Tuning a nanobody against a DUF4160 domain-containing protein

The surface this nanobody covers, on a DUF4160 domain-containing protein from Coriobacteriaceae, is a helix with neighboring strands and loops. The helix displays an aspartate and an asparagine among hydrophobic side chains, and one strand offers its backbone for hydrogen bonding.

Target sequence: MLGRHRGNKPRLFLFQGFAIFFWTGEDGELVHVHVAKGRPTVGATKIWLTRNGGCVLASNGSKLCKKDLANVMDFVLANHAEICDRWKAYFHGDISFYK

Starting nanobody: QVQLVESGGALVQPGGSLRLSCAASGRHSGINSVRWYRQAPGKEREWVAYIQPDGSFKLYEDSVKGRFTISRDDARNTVYLQMNSLKPEDTAVYYCAASKFEGQEMELYWGQGTQVTVSS

In silico complex, binder last:
């Protein structure tokens, strides 16, 4: 493991034209994903994962419309366990949840 | 609170058909996708089918493709699972689950389950 790597951007999923990803420099943060149209970008929509299997919109920087936001968040729920597993594997530690 | 109630489970012979219903009541505004899961005795709960809010996108687990059809009637706040060509391995408690977007949070809500038994 190498701490925060701003240049490595693991994309977790491509869903309906949206990239769902986290930044490699996010070790120690509460588990979350970013969502951008097409490819990963700074300031993208951010979604917290919750301990009980849900998710919470933190910000909508990618300006997803209501329908797209709901569909993407629904996809995050469907893949909650896999996202958490990838987060743990990548950062080699316990994860913390927004709530 | 949103409430989901499954119905339609029954005992049926192999090759038979059943239609399950998942009716939403209470605070059901904000319901997004609806899913069916099933759990056989001694096994983990497994996903079966998925439908988006407008019905434009549906997904099925491989073993049920071509036999099961998910659909929704938004006027009745009800989602259906039509199950054809039923096999003994389809025996399980079937659960519907709905994702609901409320404020900035999305969570999954579950019904109580309905028993489907496929036996001679």

At the start, the binder's Ser33, Arg35 and Ser99 make polar contacts with target Asp74 on the helix, while its third binding loop, CDR3, pairs with the backbone of target Cys55 and Leu57. Numbering runs sequentially along each chain and follows no antibody scheme. Every structure and binding verdict here is computed rather than measured. Each variant is built on and compared with the working design, the best one so far.

Problem: What's the binding verdict on isoleucine 31 to phenylalanine together with glutamate 107 to threonine?

Solution: Indifferent, with no real change predicted. Neither side chain at binder position 31, in CDR1, keeps a steady contact, and either one at 107, in CDR3, only grazes target Leu77. The binder's Phe101 picks up target Leu69 without evident benefit. The starting sequence remains the working design.

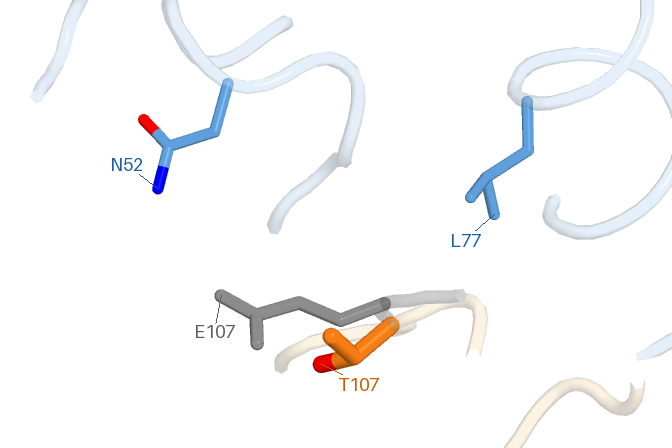
Glutamate 107 to threonine near target Asn52 and Leu77, with the old side chain gray, the new one orange and target residues blue. Here and below, any dashes link polar atoms that lie close in one sampled model; the discussion ignores those that don't recur across predictions.

Problem: Evaluate phenylalanine 101 to leucine: better binder, worse binder, or equivalent?

Solution: A better binder, by prediction. Both versions of this CDR3 residue rest against target Met73. The gains appear elsewhere, as binder Arg35 meets target Ala78 and binder Phe57 meets target Phe15, so the smaller hydrophobic side chain may let the nanobody settle more closely. Leu101 joins the working design.

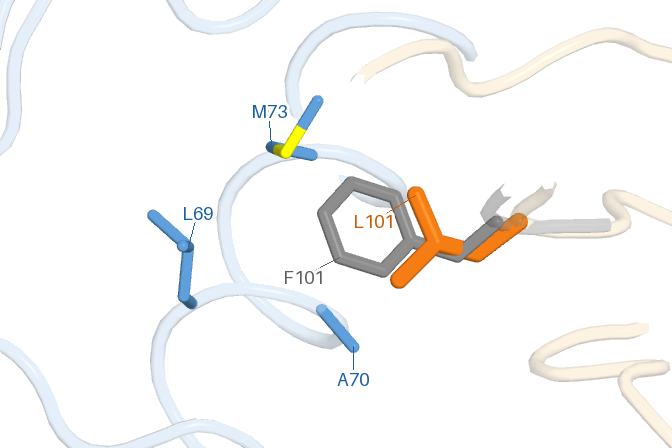
Phenylalanine 101 to leucine, with target Leu69, Ala70 and Met73.

Problem: Could asparagine 32 to glutamine give the binder a tighter hold on the target?

Solution: Yes, the predicted hold is tighter. In CDR1, Asn32 hydrogen-bonds to target Asn71, Asp74 and the backbone of Ala70, whereas the longer glutamine merely brushes Ala70. Binder Ser33 also loses a backbone hydrogen bond with target Asp74. These losses do not explain the improvement, but Gln32 is carried forward.

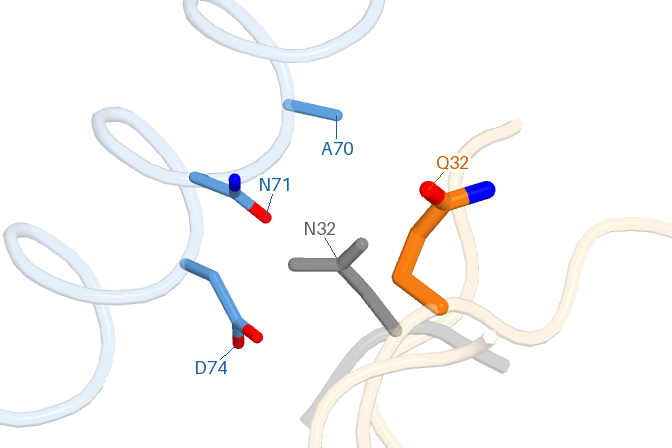
Asparagine 32 to glutamine, with target Ala70, Asn71 and Asp74.

Problem: What's the verdict on glutamate 107 to tyrosine?

Solution: Unfavorable, with weaker binding predicted. Tyrosine, like glutamate, makes only glancing contact with target Leu77, so the contacts offer no clear cause. The ring may add bulk to CDR3 without finding a surface to cover. Glu107 stays.

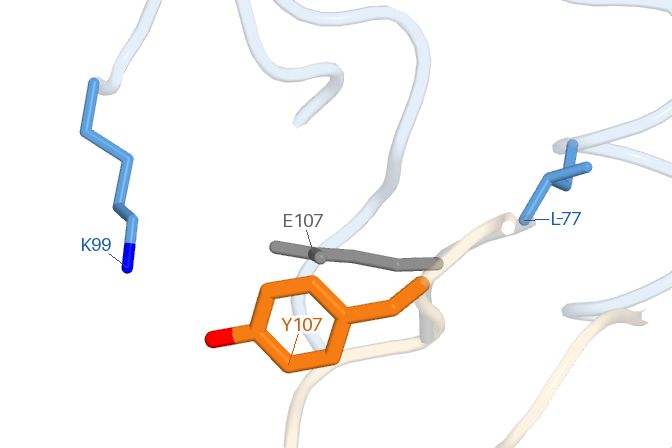
Glutamate 107 to tyrosine, with target Leu77 and Lys99.

Problem: Does aspartate 54 to tyrosine make a better, worse or equivalent binder?

Solution: Equivalent, as modeled. In CDR2, Asp54 forms a salt bridge with target Lys67, while tyrosine finds no lasting partner. Contact between binder Leu108 and target Leu77 also lapses. The bridge may be worth little, as is common where water competes for the charges. The working design is unchanged.

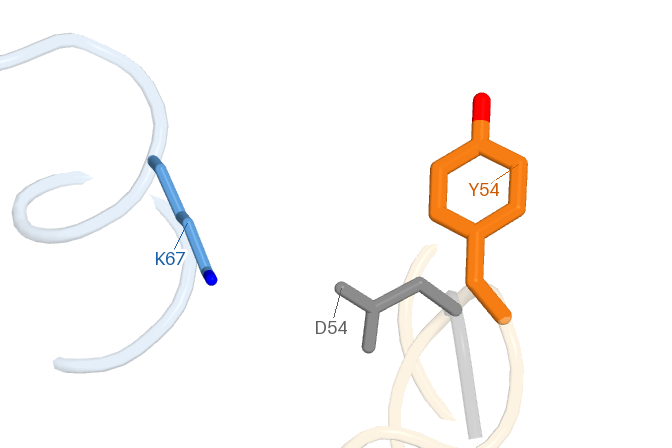
Aspartate 54 to tyrosine, with target Lys67.

Problem: Could serine 33 to asparagine tighten the binder's hold?

Solution: No, a far looser hold is predicted. Ser33 in CDR1 hydrogen-bonds to target Asp74, and with asparagine there the binder cannot be placed reliably. Asparagine can also donate hydrogen bonds, which suggests that the difficulty is size or geometry. Ser33 is kept.

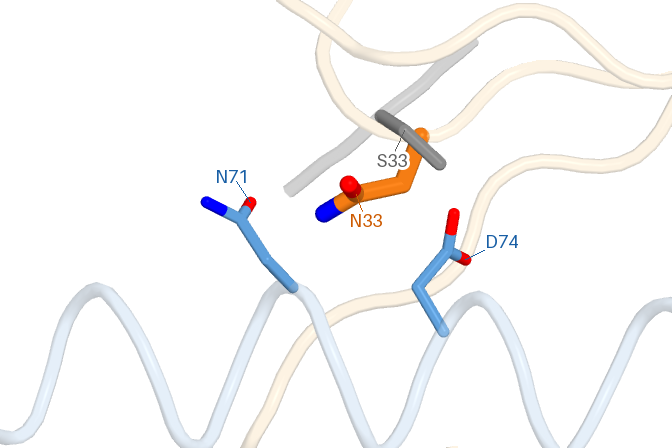
Serine 33 to asparagine, with target Asn71 and Asp74.

Problem: What's the binding verdict on leucine 108 to isoleucine?

Solution: Unfavorable, as computed binding is weaker. This CDR3 residue still lies against target Leu77 and now reaches Gly53 too, so lost contact is not the explanation. Isoleucine branches closer to the backbone, which might suit the loop less well. Leu108 remains.

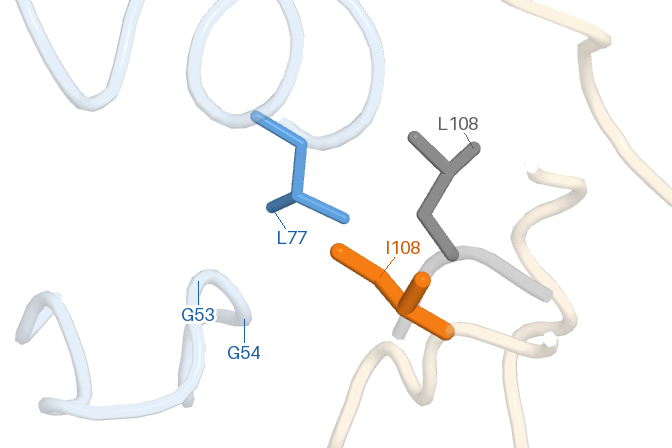
Leucine 108 to isoleucine, with target Gly53, Gly54 and Leu77.

Problem: Evaluate serine 33 to tyrosine plus methionine 106 to histidine: better, worse or equivalent?

Solution: A far worse binder is predicted. In the working design, Ser33 bonds to target Asp74, while Met106 in CDR3 pairs with the backbone of target Cys55 and nestles among Ala70, Met73, Asp74 and Leu77. The variant has no dependable bound arrangement. Either the bulky tyrosine or the more polar histidine could be responsible, and neither is kept.

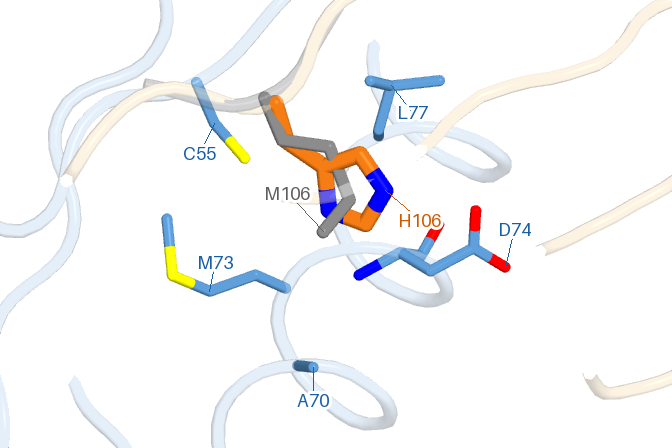
Methionine 106 to histidine, with target Cys55, Ala70, Met73, Asp74 and Leu77.

Problem: Could glutamine 104 to leucine give a tighter hold?

Solution: No, the modeled hold stays similar. This CDR3 position bonds to target Leu57 backbone to backbone, which either residue can do. Leucine adds some packing against Leu57, apparently too little to matter. The working design retains Gln104.

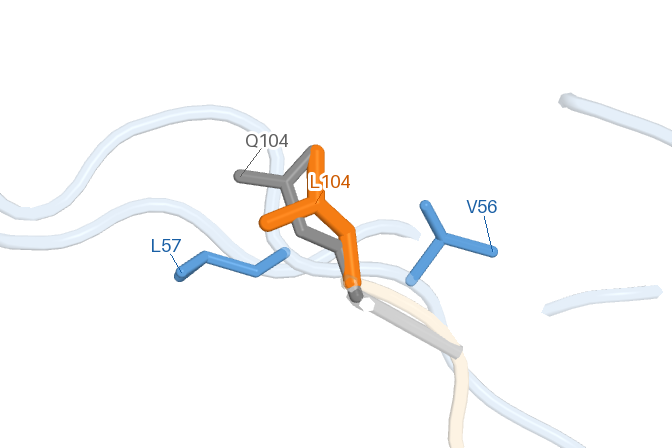
Glutamine 104 to leucine, with target Val56 and Leu57.

Problem: What's the verdict on glutamate 107 to tryptophan?

Solution: Strongly unfavorable, with much weaker binding expected. Glutamate only skims target Leu77, yet tryptophan leaves the binder's placement uncertain. With threonine tolerated in a paired mutation and tyrosine worse, the trend suggests that large rings fit poorly here. Glu107 stays again.

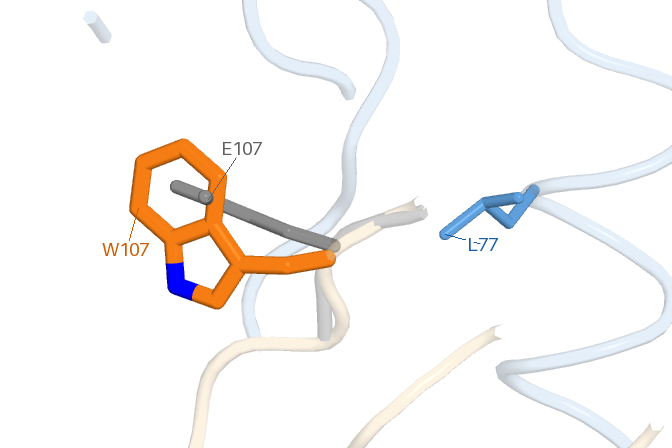
Glutamate 107 to tryptophan, with target Leu77.

Problem: Is the binder better, worse or equivalent with serine 33 to asparagine and glutamine 104 to tryptophan?

Solution: Far worse, by prediction. The original residues bond to target Asp74 and the Leu57 backbone, respectively, but the variant yields no trustworthy complex. Asn33 alone already has this effect, so we learn little about Trp104. Both mutations are dropped.

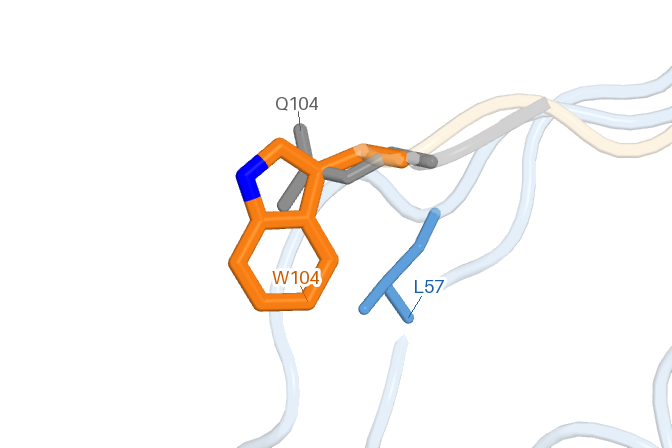
Glutamine 104 to tryptophan, with target Leu57.

Problem: Could glutamine 52 to histidine strengthen the hold on the target?

Solution: No, the predicted hold is about the same. Gln52 in CDR2 hydrogen-bonds to target Asn71, and histidine leans its ring against that residue instead. One modest interaction seems to replace another, and the working design does not change.

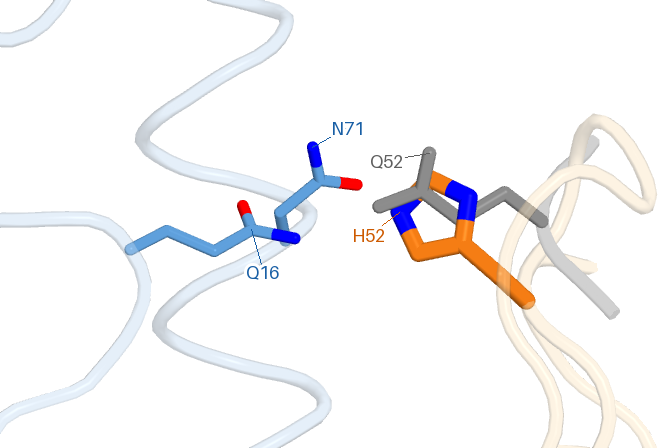
Glutamine 52 to histidine, with target Gln16 and Asn71.

Problem: What's the binding verdict on methionine 106 to isoleucine?

Solution: Unfavorable, with far weaker computed binding. Methionine lies among target Ala70, Met73, Asp74 and Leu77 while its backbone bonds to Cys55. With isoleucine, no convincing binding mode emerges. Hydrophobic character alone seems insufficient, and the site probably needs a flexible, unbranched chain. Met106 is retained.

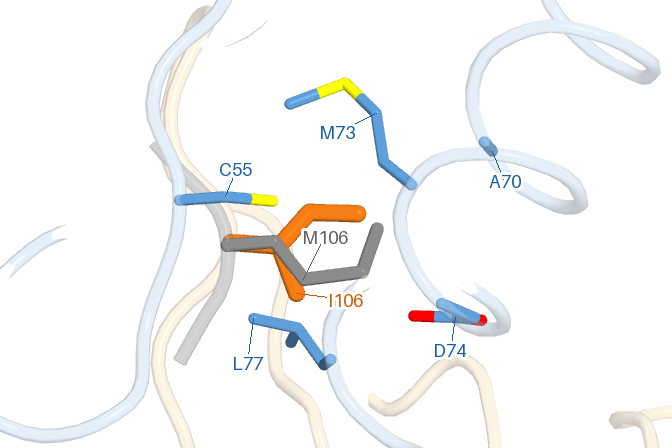
Methionine 106 to isoleucine, with target Cys55, Ala70, Met73, Asp74 and Leu77.

Problem: Evaluate glutamine 104 to leucine with leucine 108 to tyrosine: better binder, worse binder, or equivalent?

Solution: A worse binder, as modeled. Leu104 keeps the backbone bond to target Leu57 and adds packing there, and Tyr108 touches target Ala78 as well as Leu77. However, binder Tyr50 loses its hydrogen bond to target Asp74. Since Leu104 alone is neutral, suspicion falls on Tyr108 or the combination. Neither goes forward.

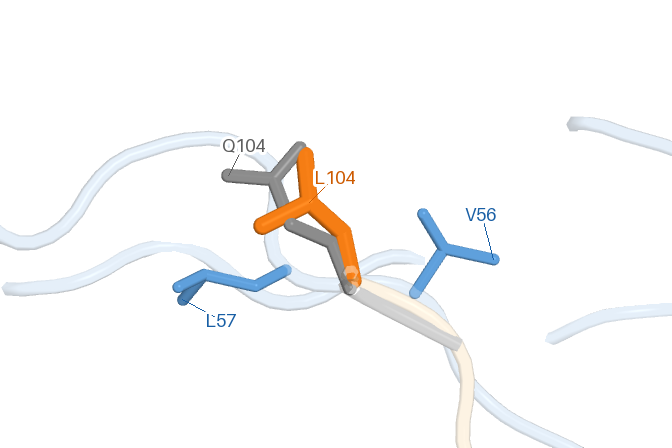
Glutamine 104 to leucine, with target Val56 and Leu57.

Problem: Could methionine 106 to tyrosine give the binder a tighter hold?

Solution: No, the expected hold is much looser. Methionine's fit between the target's helix and Cys55 gives way to a complex too uncertain to interpret. A rigid ring presumably cannot follow the path of the slender methionine, in keeping with the histidine and isoleucine variants. Met106 stays.

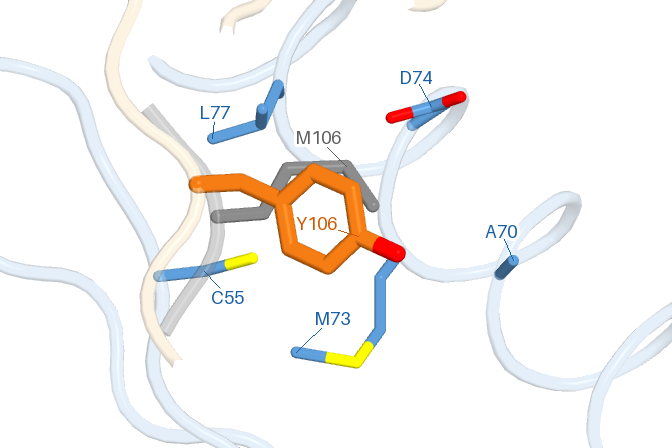
Methionine 106 to tyrosine, with target Cys55, Ala70, Met73, Asp74 and Leu77.

Problem: What's the verdict on tyrosine 50 to aspartate combined with glutamine 52 to phenylalanine?

Solution: Favorable, with stronger binding predicted. In CDR2, position 52 exchanges a hydrogen bond to target Asn71 for broad contact with Phe15, Asn71 and Asp74. Position 50 gives up its hydrogen bond to target Asp74 and puts a like charge nearby, normally a cost. Binder Gln32 now bonds to target Asn71 and rests against Ala70 and Asp74. The new contacts plausibly outweigh the repulsion, though this variant cannot separate the mutations. Both enter the working design.

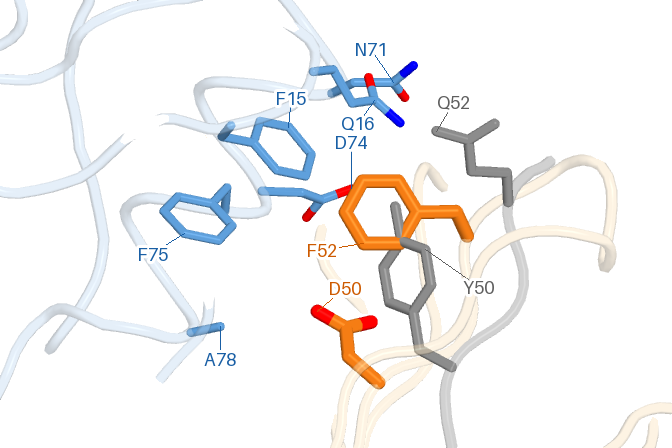
Glutamine 52 to phenylalanine and tyrosine 50 to aspartate, with target Phe15, Gln16, Asn71, Asp74, Phe75 and Ala78.

Problem: Evaluate serine 33 to lysine with glutamate 105 to serine: better, worse or equivalent?

Solution: A far worse binder, by computation. Lys33 lies against target Asp74 but, despite its opposite charge, forms no salt bridge to replace serine's hydrogen bond. In CDR3, Glu105 covers target Val56 and forms a salt bridge with Lys99, whereas Ser105 only brushes these, Cys55 and Met73. Binder Gln32 also loses its helix contacts. Either mutation could account for the decline, and both are discarded.

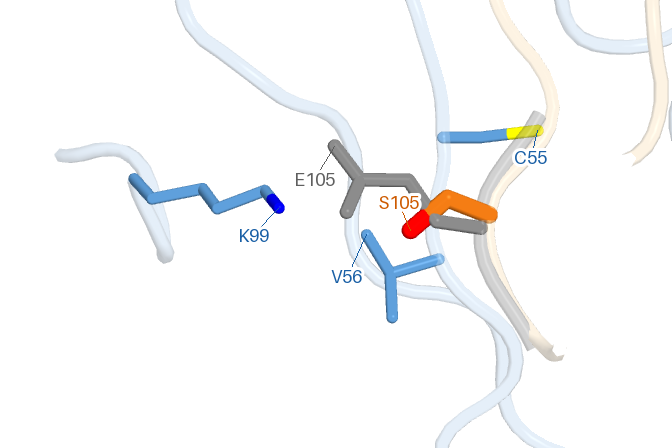
Glutamate 105 to serine, with target Cys55, Val56 and Lys99.

Problem: Could glutamine 32 to arginine tighten the hold?

Solution: Yes, a tighter hold is predicted. Arginine preserves the contacts with target Ala70 and Asp74 and the hydrogen bond to Asn71, and adds a salt bridge with Asp74. Binder Asp50 no longer sits close to that negative charge, so improved electrostatics is a likely reason. Binder Ser33, Phe52 and Leu108 gain packing with target Asp74, Phe75 and Gly53, respectively, while binder Phe57 leaves target Gln16. Arg32 is adopted.

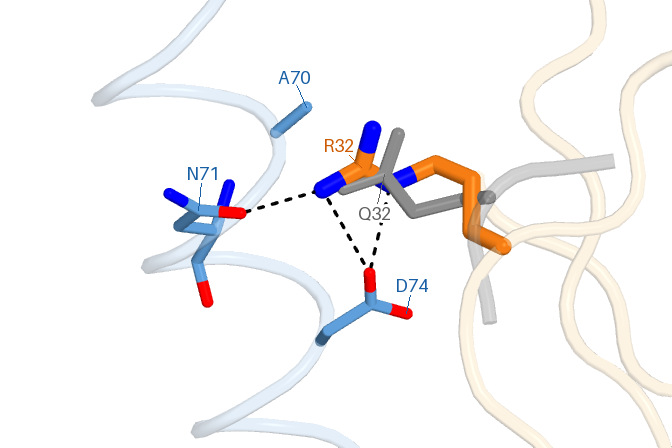
Glutamine 32 to arginine, with target Ala70, Asn71 and Asp74.

Problem: What's the binding verdict on phenylalanine 52 to glutamine?

Solution: Strongly unfavorable, with far weaker predicted binding. The ring spans target Phe15, Asn71, Asp74 and Phe75, while glutamine keeps only Asp74, and binder Leu108 loses target Gly53. This isolates the value of Phe52 in the present design, probably as cover for the target's aromatic patch. Phe52 stays.

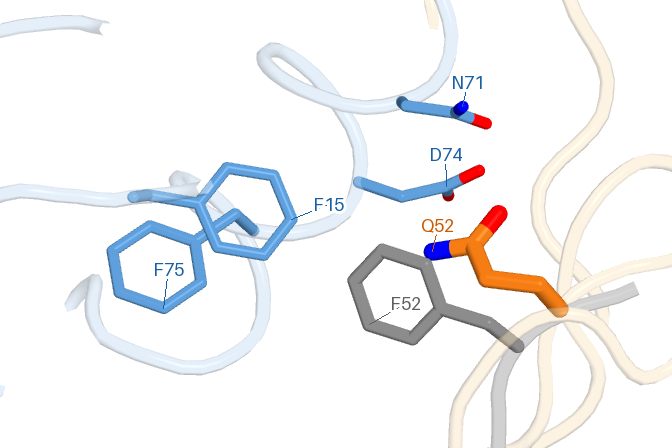
Phenylalanine 52 to glutamine, with target Phe15, Asn71, Asp74 and Phe75.

The best design overall differs from the start by asparagine 32 to arginine, tyrosine 50 to aspartate, glutamine 52 to phenylalanine and phenylalanine 101 to leucine. It is predicted to bind far better than the start, with a confidently modeled interface.

Final nanobody: QVQLVESGGALVQPGGSLRLSCAASGRHSGIRSVRWYRQAPGKEREWVADIFPDGSFKLYEDSVKGRFTISRDDARNTVYLQMNSLKPEDTAVYYCAASKLEGQEMELYWGQGTQVTVSS

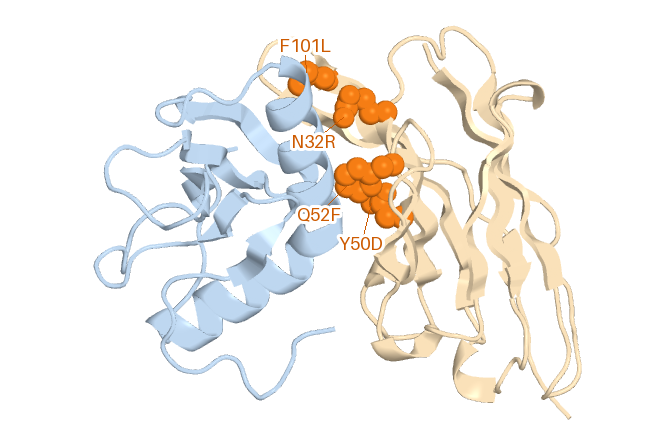
The whole final complex, with the target pale blue, the binder pale orange and side chains that differ from the start as orange spheres.

On the helix, the predictions favor surrounding target Asp74 with positive charges and small hydroxyl groups, supplied by binder Arg32, Arg35, Ser33 and Ser99. Beside it, they favor hydrophobic cover for target Phe15 and Phe75, from binder Phe52 with Phe57 and Leu59 alongside. Leucine is preferred to phenylalanine at binder position 101, while the separate worth of Asp50 is unknown.

Along the strand, the favored design pairs the backbones of binder residues 104 and 106 with target Leu57 and Cys55. It has a flexible methionine at 106, a glutamate at 105 facing target Lys99, and a leucine at 108 against target Leu77. The predictions argue against enlarging the binder's Ser33, putting branched or ring-shaped side chains at 106, placing large aromatics at 107, replacing Leu108 with isoleucine or probably tyrosine, and returning Phe52 to glutamine.